# Designing a minibinder for an IS200-like transposase

The target is a transposase IS200-like domain-containing protein from the Microgenomates group, and the sequence here may be a single domain of it. Its binding site combines a β-strand surface, rich in valine and histidine, with loops bearing charged side chains.

Target sequence: MEIRVSAHAAYRTEYHIVWVTKYRHQVLNPANFKKRVEEVIKDVVGRIVGVEIVELNAQPEHVHIVAIIPPKYAVAKVIDILKSQSAKVMRKEIAWFDKPYYDTSSFWSVGYFVSTIGLNEEMIRNYVKYQKKQDSGQAKLEL

Starting binder, 63 residues: MTEEEREQLLLDLMKRYFRKEMPGDSEEEIREYAERFVRFSKAKGFVSPLIEFFKKLEAEENQ

The binder's first helix starts out against target Val20 and Glu61. Its second runs past target Val18, His62 and His64, and its third covers target Phe113. All structures and binding outcomes here are computed, not measured. Each mutant is compared with the baseline, the best design up to that point.

## Glu3Gln/Phe46Leu

Binder Glu3 has no lasting target contact, while Phe46, in helix 3, lies against target His16, Phe113 and Ile117. What happens when they become glutamine and leucine?

The modelled interface improves, and both edits enter the baseline. The binder shifts, with Leu46 keeping only target Phe113 and Gln3 still free of the target. Location makes Leu46 the likelier cause, but neither edit is tested alone.

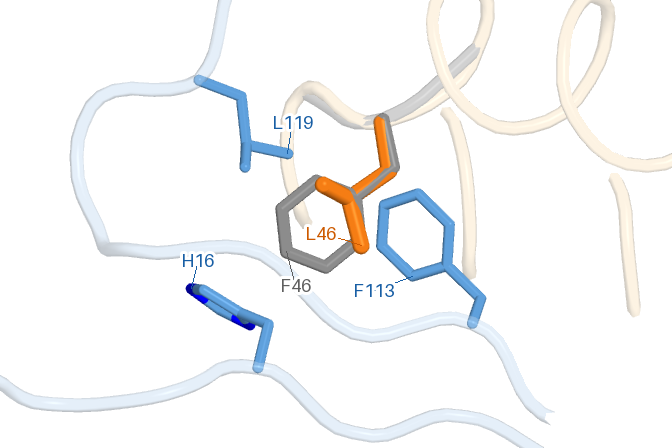
Phe46Leu near target His16, Phe113 and Leu119, with the old binder laid onto the new pose (old side chain gray, new orange, target blue). Dashes in these pictures mark polar contacts in a single prediction; a bond that most other predictions lack is treated as absent in the text.

## Met22Leu

Binder Met22 reaches from a loop to target Glu61. How does leucine fare there?

It is predicted to weaken binding, so methionine stays. The pose moves, and Leu22 meets target Lys22 and Arg24 instead. The shorter, branched chain may be unable to reach Glu61.

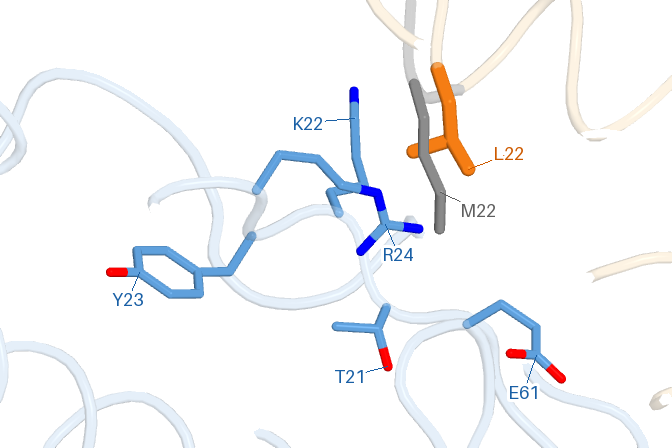
Met22Leu beside target Lys22, Arg24 and Glu61.

## Glu29Tyr/Leu46Lys

Binder Glu29, in helix 2, hydrogen-bonds to target His25, and Leu46 rests on target Phe113. What do tyrosine and lysine do in their places?

The modelled interaction gets much weaker, and both edits are dropped. In a shifted pose, Tyr29 touches target Gln26, while Lys46 leaves Phe113 for target His16 and a hydrogen bond to Ser115. Binder Phe40 also loses target Val18. The new polar contact may be poor compensation for lost hydrophobic ones, though either edit could be responsible.

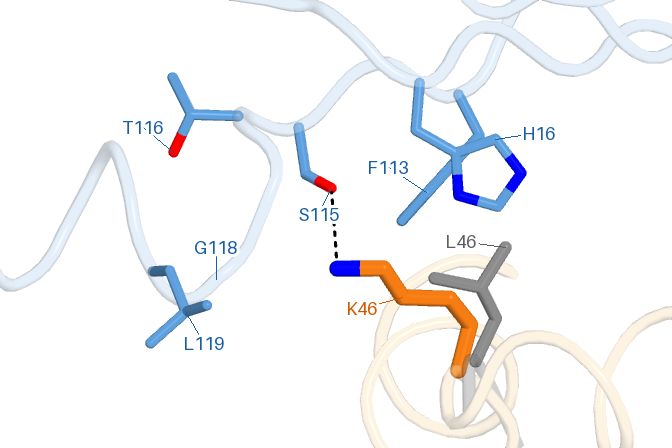
Leu46Lys with target His16, Phe113 and Ser115.

## Arg36Glu

Binder Arg36, in helix 2, lies along target Gln59, Pro60 and Glu61, forming a salt bridge with the last. What follows from reversing its charge?

The edit is predicted to be very harmful and is discarded. The binder moves, and Glu36 only grazes Glu61. Attraction has probably turned into repulsion between two acids.

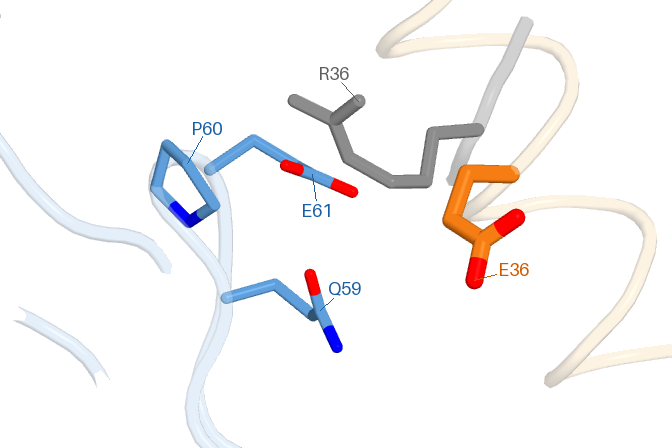
Arg36Glu facing target Gln59, Pro60 and Glu61.

## Leu50Ile

Binder Leu50, in helix 3, sits against target Phe113. How does its isomer compare?

The modelled interface deteriorates sharply, so leucine remains. Ile50 still meets Phe113, but the pose changes and binder Phe54 loses target Val20. Isoleucine branches next to the backbone, which may disturb how this helix sits.

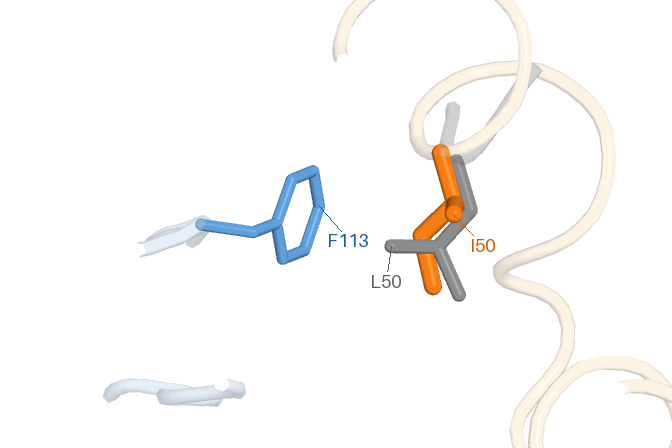
Leu50Ile next to target Phe113.

## Phe40Ala

From helix 2, binder Phe40 covers target Val18, His62 and His64. What is the effect of trimming it to alanine?

This is predicted to weaken binding greatly, and the baseline stands. Ala40 reaches only His64, and as the binder shifts, its Phe54 parts from target Val20. A methyl group is probably too small to cover this patch.

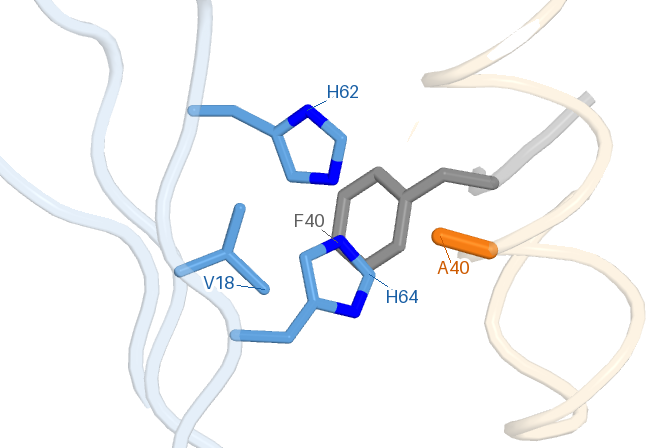
Phe40Ala over target Val18, His62 and His64.

## Leu46Ile

Binder Leu46 contacts target Phe113. What does moving its branch point do?

The modelled interaction gets weaker, and leucine is retained. In the altered pose, Ile46 touches target His16 in place of Phe113. Since the isomers are equal in size, shape seems to matter here.

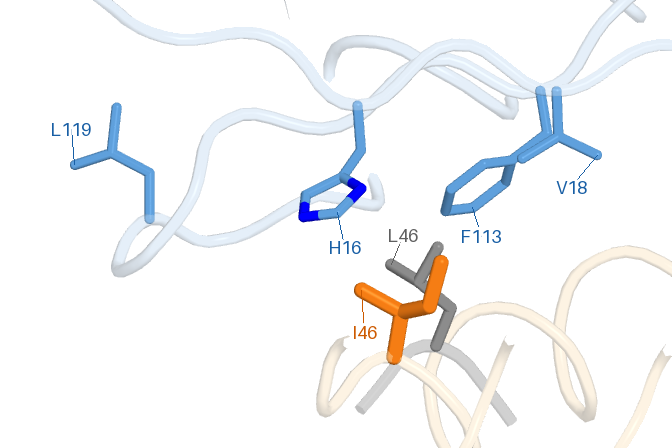
Leu46Ile among target His16, Val18 and Phe113.

## Arg36Lys

Binder Arg36 spans target Gln59 and Pro60 while pairing with Glu61. How does lysine, also positive, perform?

It is predicted to be strongly deleterious, so arginine stays. Lys36 preserves the salt bridge but loses Gln59 and Pro60. Charge alone appears insufficient, and arginine's broad, flat guanidinium group probably fits this loop more fully.

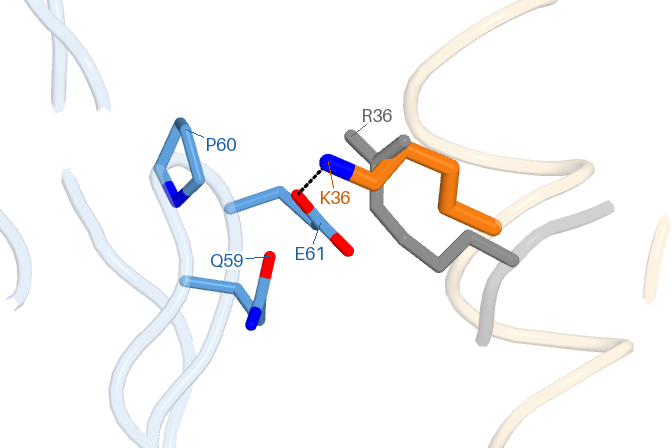
Arg36Lys alongside target Gln59, Pro60 and Glu61.

## Phe40Met

The ring of binder Phe40 rests on target Val18, His62 and His64. What if methionine takes its place?

The modelled interaction gets stronger, and Met40 joins the baseline. It keeps the same partners, although the pose adjusts and binder Phe54 draws back from target Val20. A long, flexible chain may follow this surface better than a rigid ring while giving the coverage that alanine lacks.

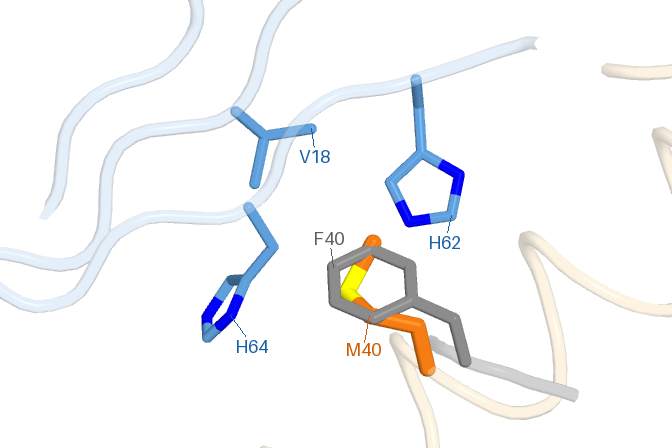
Phe40Met over target Val18, His62 and His64.

## Phe54Leu

Binder Phe54, in helix 3, now only brushes target Val20. What comes of changing it to leucine?

The modelled interface deteriorates greatly, and the edit is set aside. Leu54 has no stable target contact, and binder Arg36 loses target Pro60. These changes hardly explain so large an effect, but the ring may support the binder's own fold.

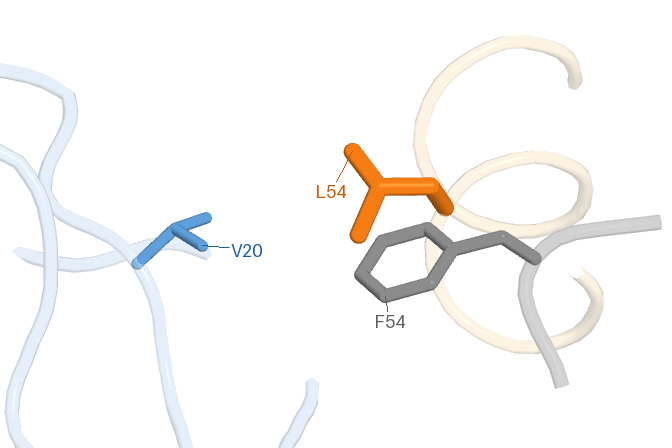
Phe54Leu near target Val20.

## Leu50Tyr

Binder Leu50 leans on target Phe113. How does an aromatic tyrosine do against that ring?

The edit is predicted to be highly deleterious and is not kept. The mutant cannot be placed reliably on the target, so its contacts are unknown. Taken with the isoleucine result, this suggests a space closely matched to leucine.

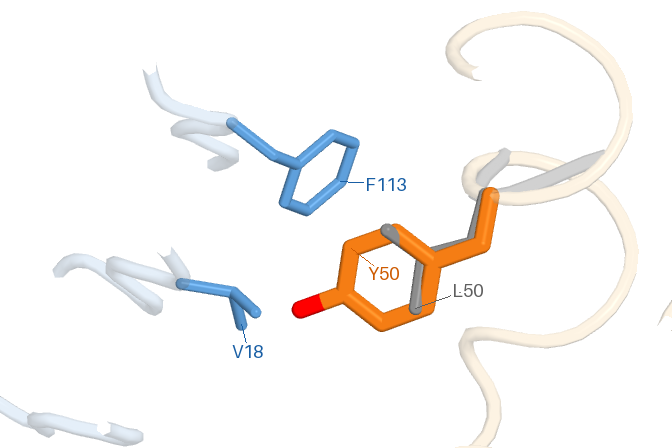
Leu50Tyr laid onto the earlier design's pose, with target Val18 and Phe113.

## Met22Tyr

In the current baseline, binder Met22 touches target Arg24 and Glu61. What does tyrosine do at this loop position?

It is predicted to strengthen binding and is carried forward. Tyr22 keeps both partners, lies against target Thr21 and hydrogen-bonds to its backbone. Binder Glu21 also gains a salt bridge with target Lys22. Tyrosine offers reach and a polar tip, both lacking in leucine, which probably suit these polar loops.

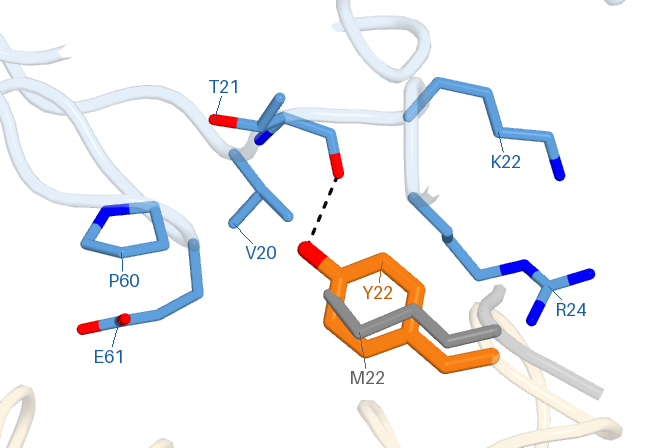
Met22Tyr among target Thr21, Lys22, Arg24 and Glu61.

## Pro49Tyr

Binder Pro49, in helix 3, abuts target Phe113. What is the result of a larger tyrosine here?

The modelled interaction gets far weaker, so proline remains. Tyr49 keeps Phe113 and adds target Ile117 and Glu121, and binder Tyr33 gains target Arg24. However, the shifted binder loses the contacts of Tyr22 with target Thr21 and of Leu46 with target Phe113. The added bulk may push the binder away from more valuable contacts.

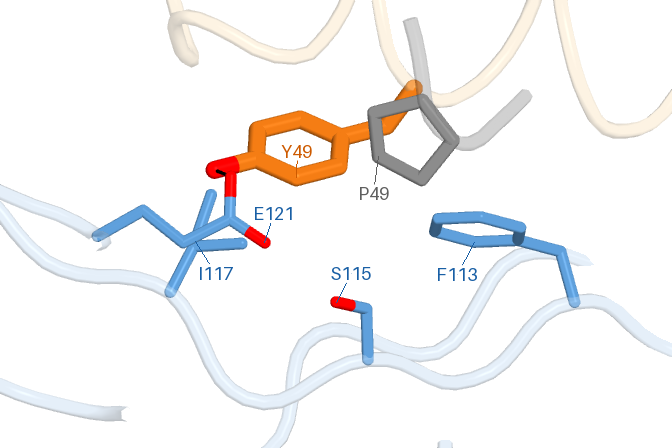
Pro49Tyr with target Phe113, Ile117 and Glu121.

## Tyr33Lys/Ala43Tyr

In binder helix 2, Tyr33 lies against target Glu61, while Ala43 has no regular target partner. How do lysine and tyrosine fare at these positions?

Together they are predicted to be very harmful, and neither is adopted. Lys33 touches Glu61 without a salt bridge, and Tyr43 merely skims target Glu55. The pose shifts, and binder Tyr17 gains a hydrogen bond to target Ser109, but binder Glu21, Tyr22 and Arg36 lose interactions with target Lys22, Thr21 and Gln59, respectively. A looser hold on the loops may explain the result, though the edits cannot be separated.

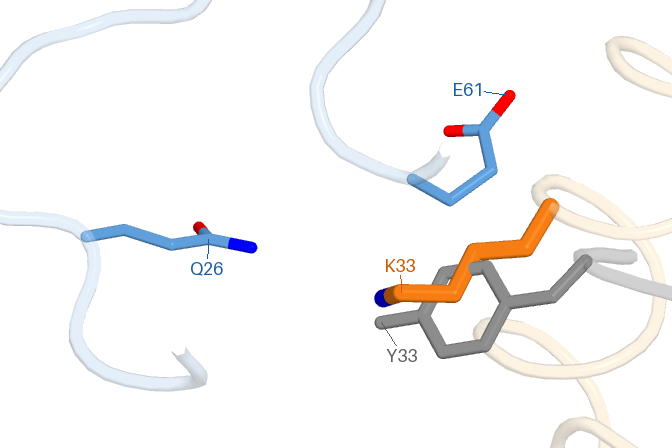
Tyr33Lys near target Gln26 and Glu61.

## Phe37Thr

Binder Phe37, in helix 2, presses against target Val18 and His62. What happens with threonine instead?

The edit is predicted to weaken binding severely, leaving the baseline unchanged. No dependable bound arrangement emerges. A small, polar, β-branched residue probably removes hydrophobic coverage and may also unsettle the helix.

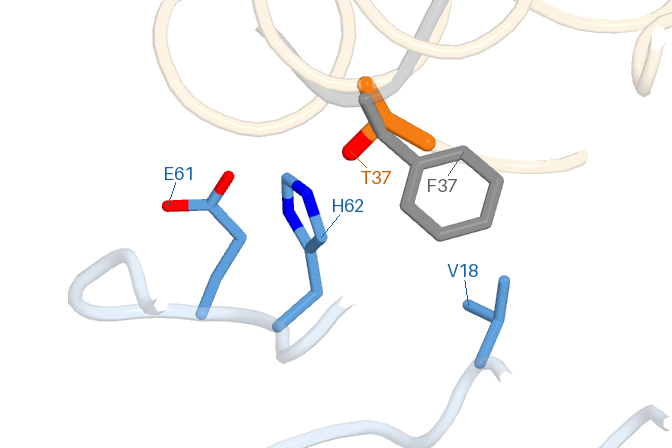
Phe37Thr laid onto the earlier design's pose, with target Val18, Glu61 and His62.

## Met40Ser/Lys44Ser

Binder Met40 covers target Val18, His62 and His64. One helical turn along, Lys44 touches target His16 and His64 and forms a salt bridge with Glu55. What if both become serine?

The modelled interface deteriorates, and the pair is dropped. Ser40 hydrogen-bonds to target His62 and Ser44 to target His64, while binder Tyr22 gains a hydrogen bond to target Thr21. These bonds may partly offset the lost coverage and salt bridge, but each edit's share is unknown.

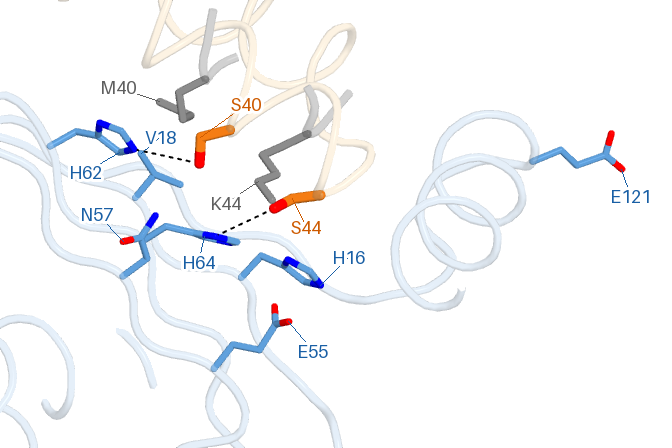
Met40Ser/Lys44Ser with target His16, Val18, Glu55, His62 and His64.

## Tyr17Lys/Phe54Asn

Binder Tyr17, in helix 1, rests on target Val20, which binder Phe54 only just reaches. What do lysine and asparagine bring?

They are predicted to be strongly deleterious and are rejected. The mutant has no trustworthy placement on the target. Replacing two rings with polar chains may uncover Val20 or loosen the binder's core, and neither edit can be singled out.

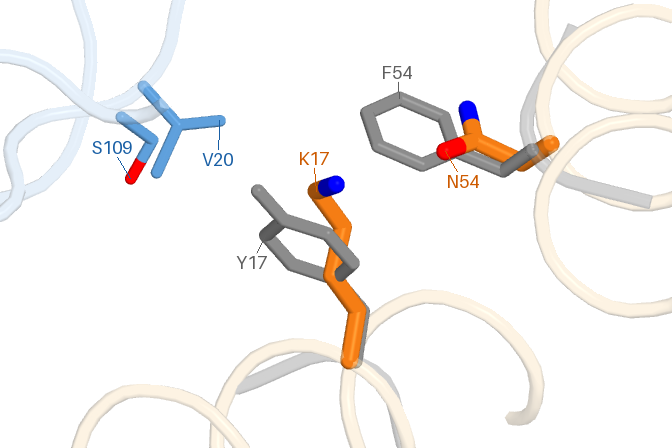
Tyr17Lys/Phe54Asn laid onto the earlier design's pose, with target Val20 and Ser109.

## The final design

The best design carries Glu3Gln/Met22Tyr/Phe40Met/Phe46Leu. Its modelled interaction is much stronger than the starting binder's, and its interface is predicted with confidence.

Final sequence: MTQEEREQLLLDLMKRYFRKEYPGDSEEEIREYAERFVRMSKAKGLVSPLIEFFKKLEAEENQ

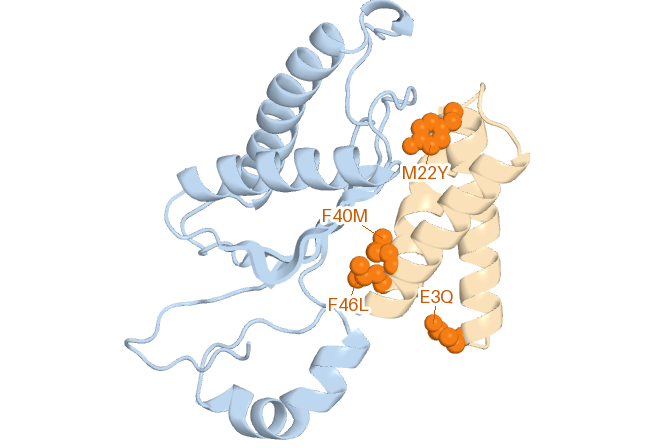
The whole final complex, with the target pale blue, the binder pale orange and the side chains that differ from the start as orange spheres.

## What this target wants from a binder

Over the strands, the predictions favor hydrophobic side chains of particular shapes. Binder Phe37 and a flexible Met40 cover target Val18 and the neighboring histidines. Binder Leu46, Pro49 and Leu50 gather around target Phe113, joined by Phe53, which is untested. Near target Val20, they favor keeping the binder's aromatic residues, including Phe54 despite its marginal contact.

At the loops, the predictions favor long side chains with polar ends: binder Tyr22 for the backbone of target Thr21, and binder Arg36 for target Gln59, Pro60 and Glu61. Binder Tyr17, Tyr33 and Lys44 also seem worth keeping, though the evidence comes only from paired edits.

They argue against an acid or even lysine at binder position 36, small residues at 37 and 40, isoleucine at 46 or 50, and bulky tyrosine at 49 or 50. In these models, a new contact is worth little if it displaces those already holding the binder in place.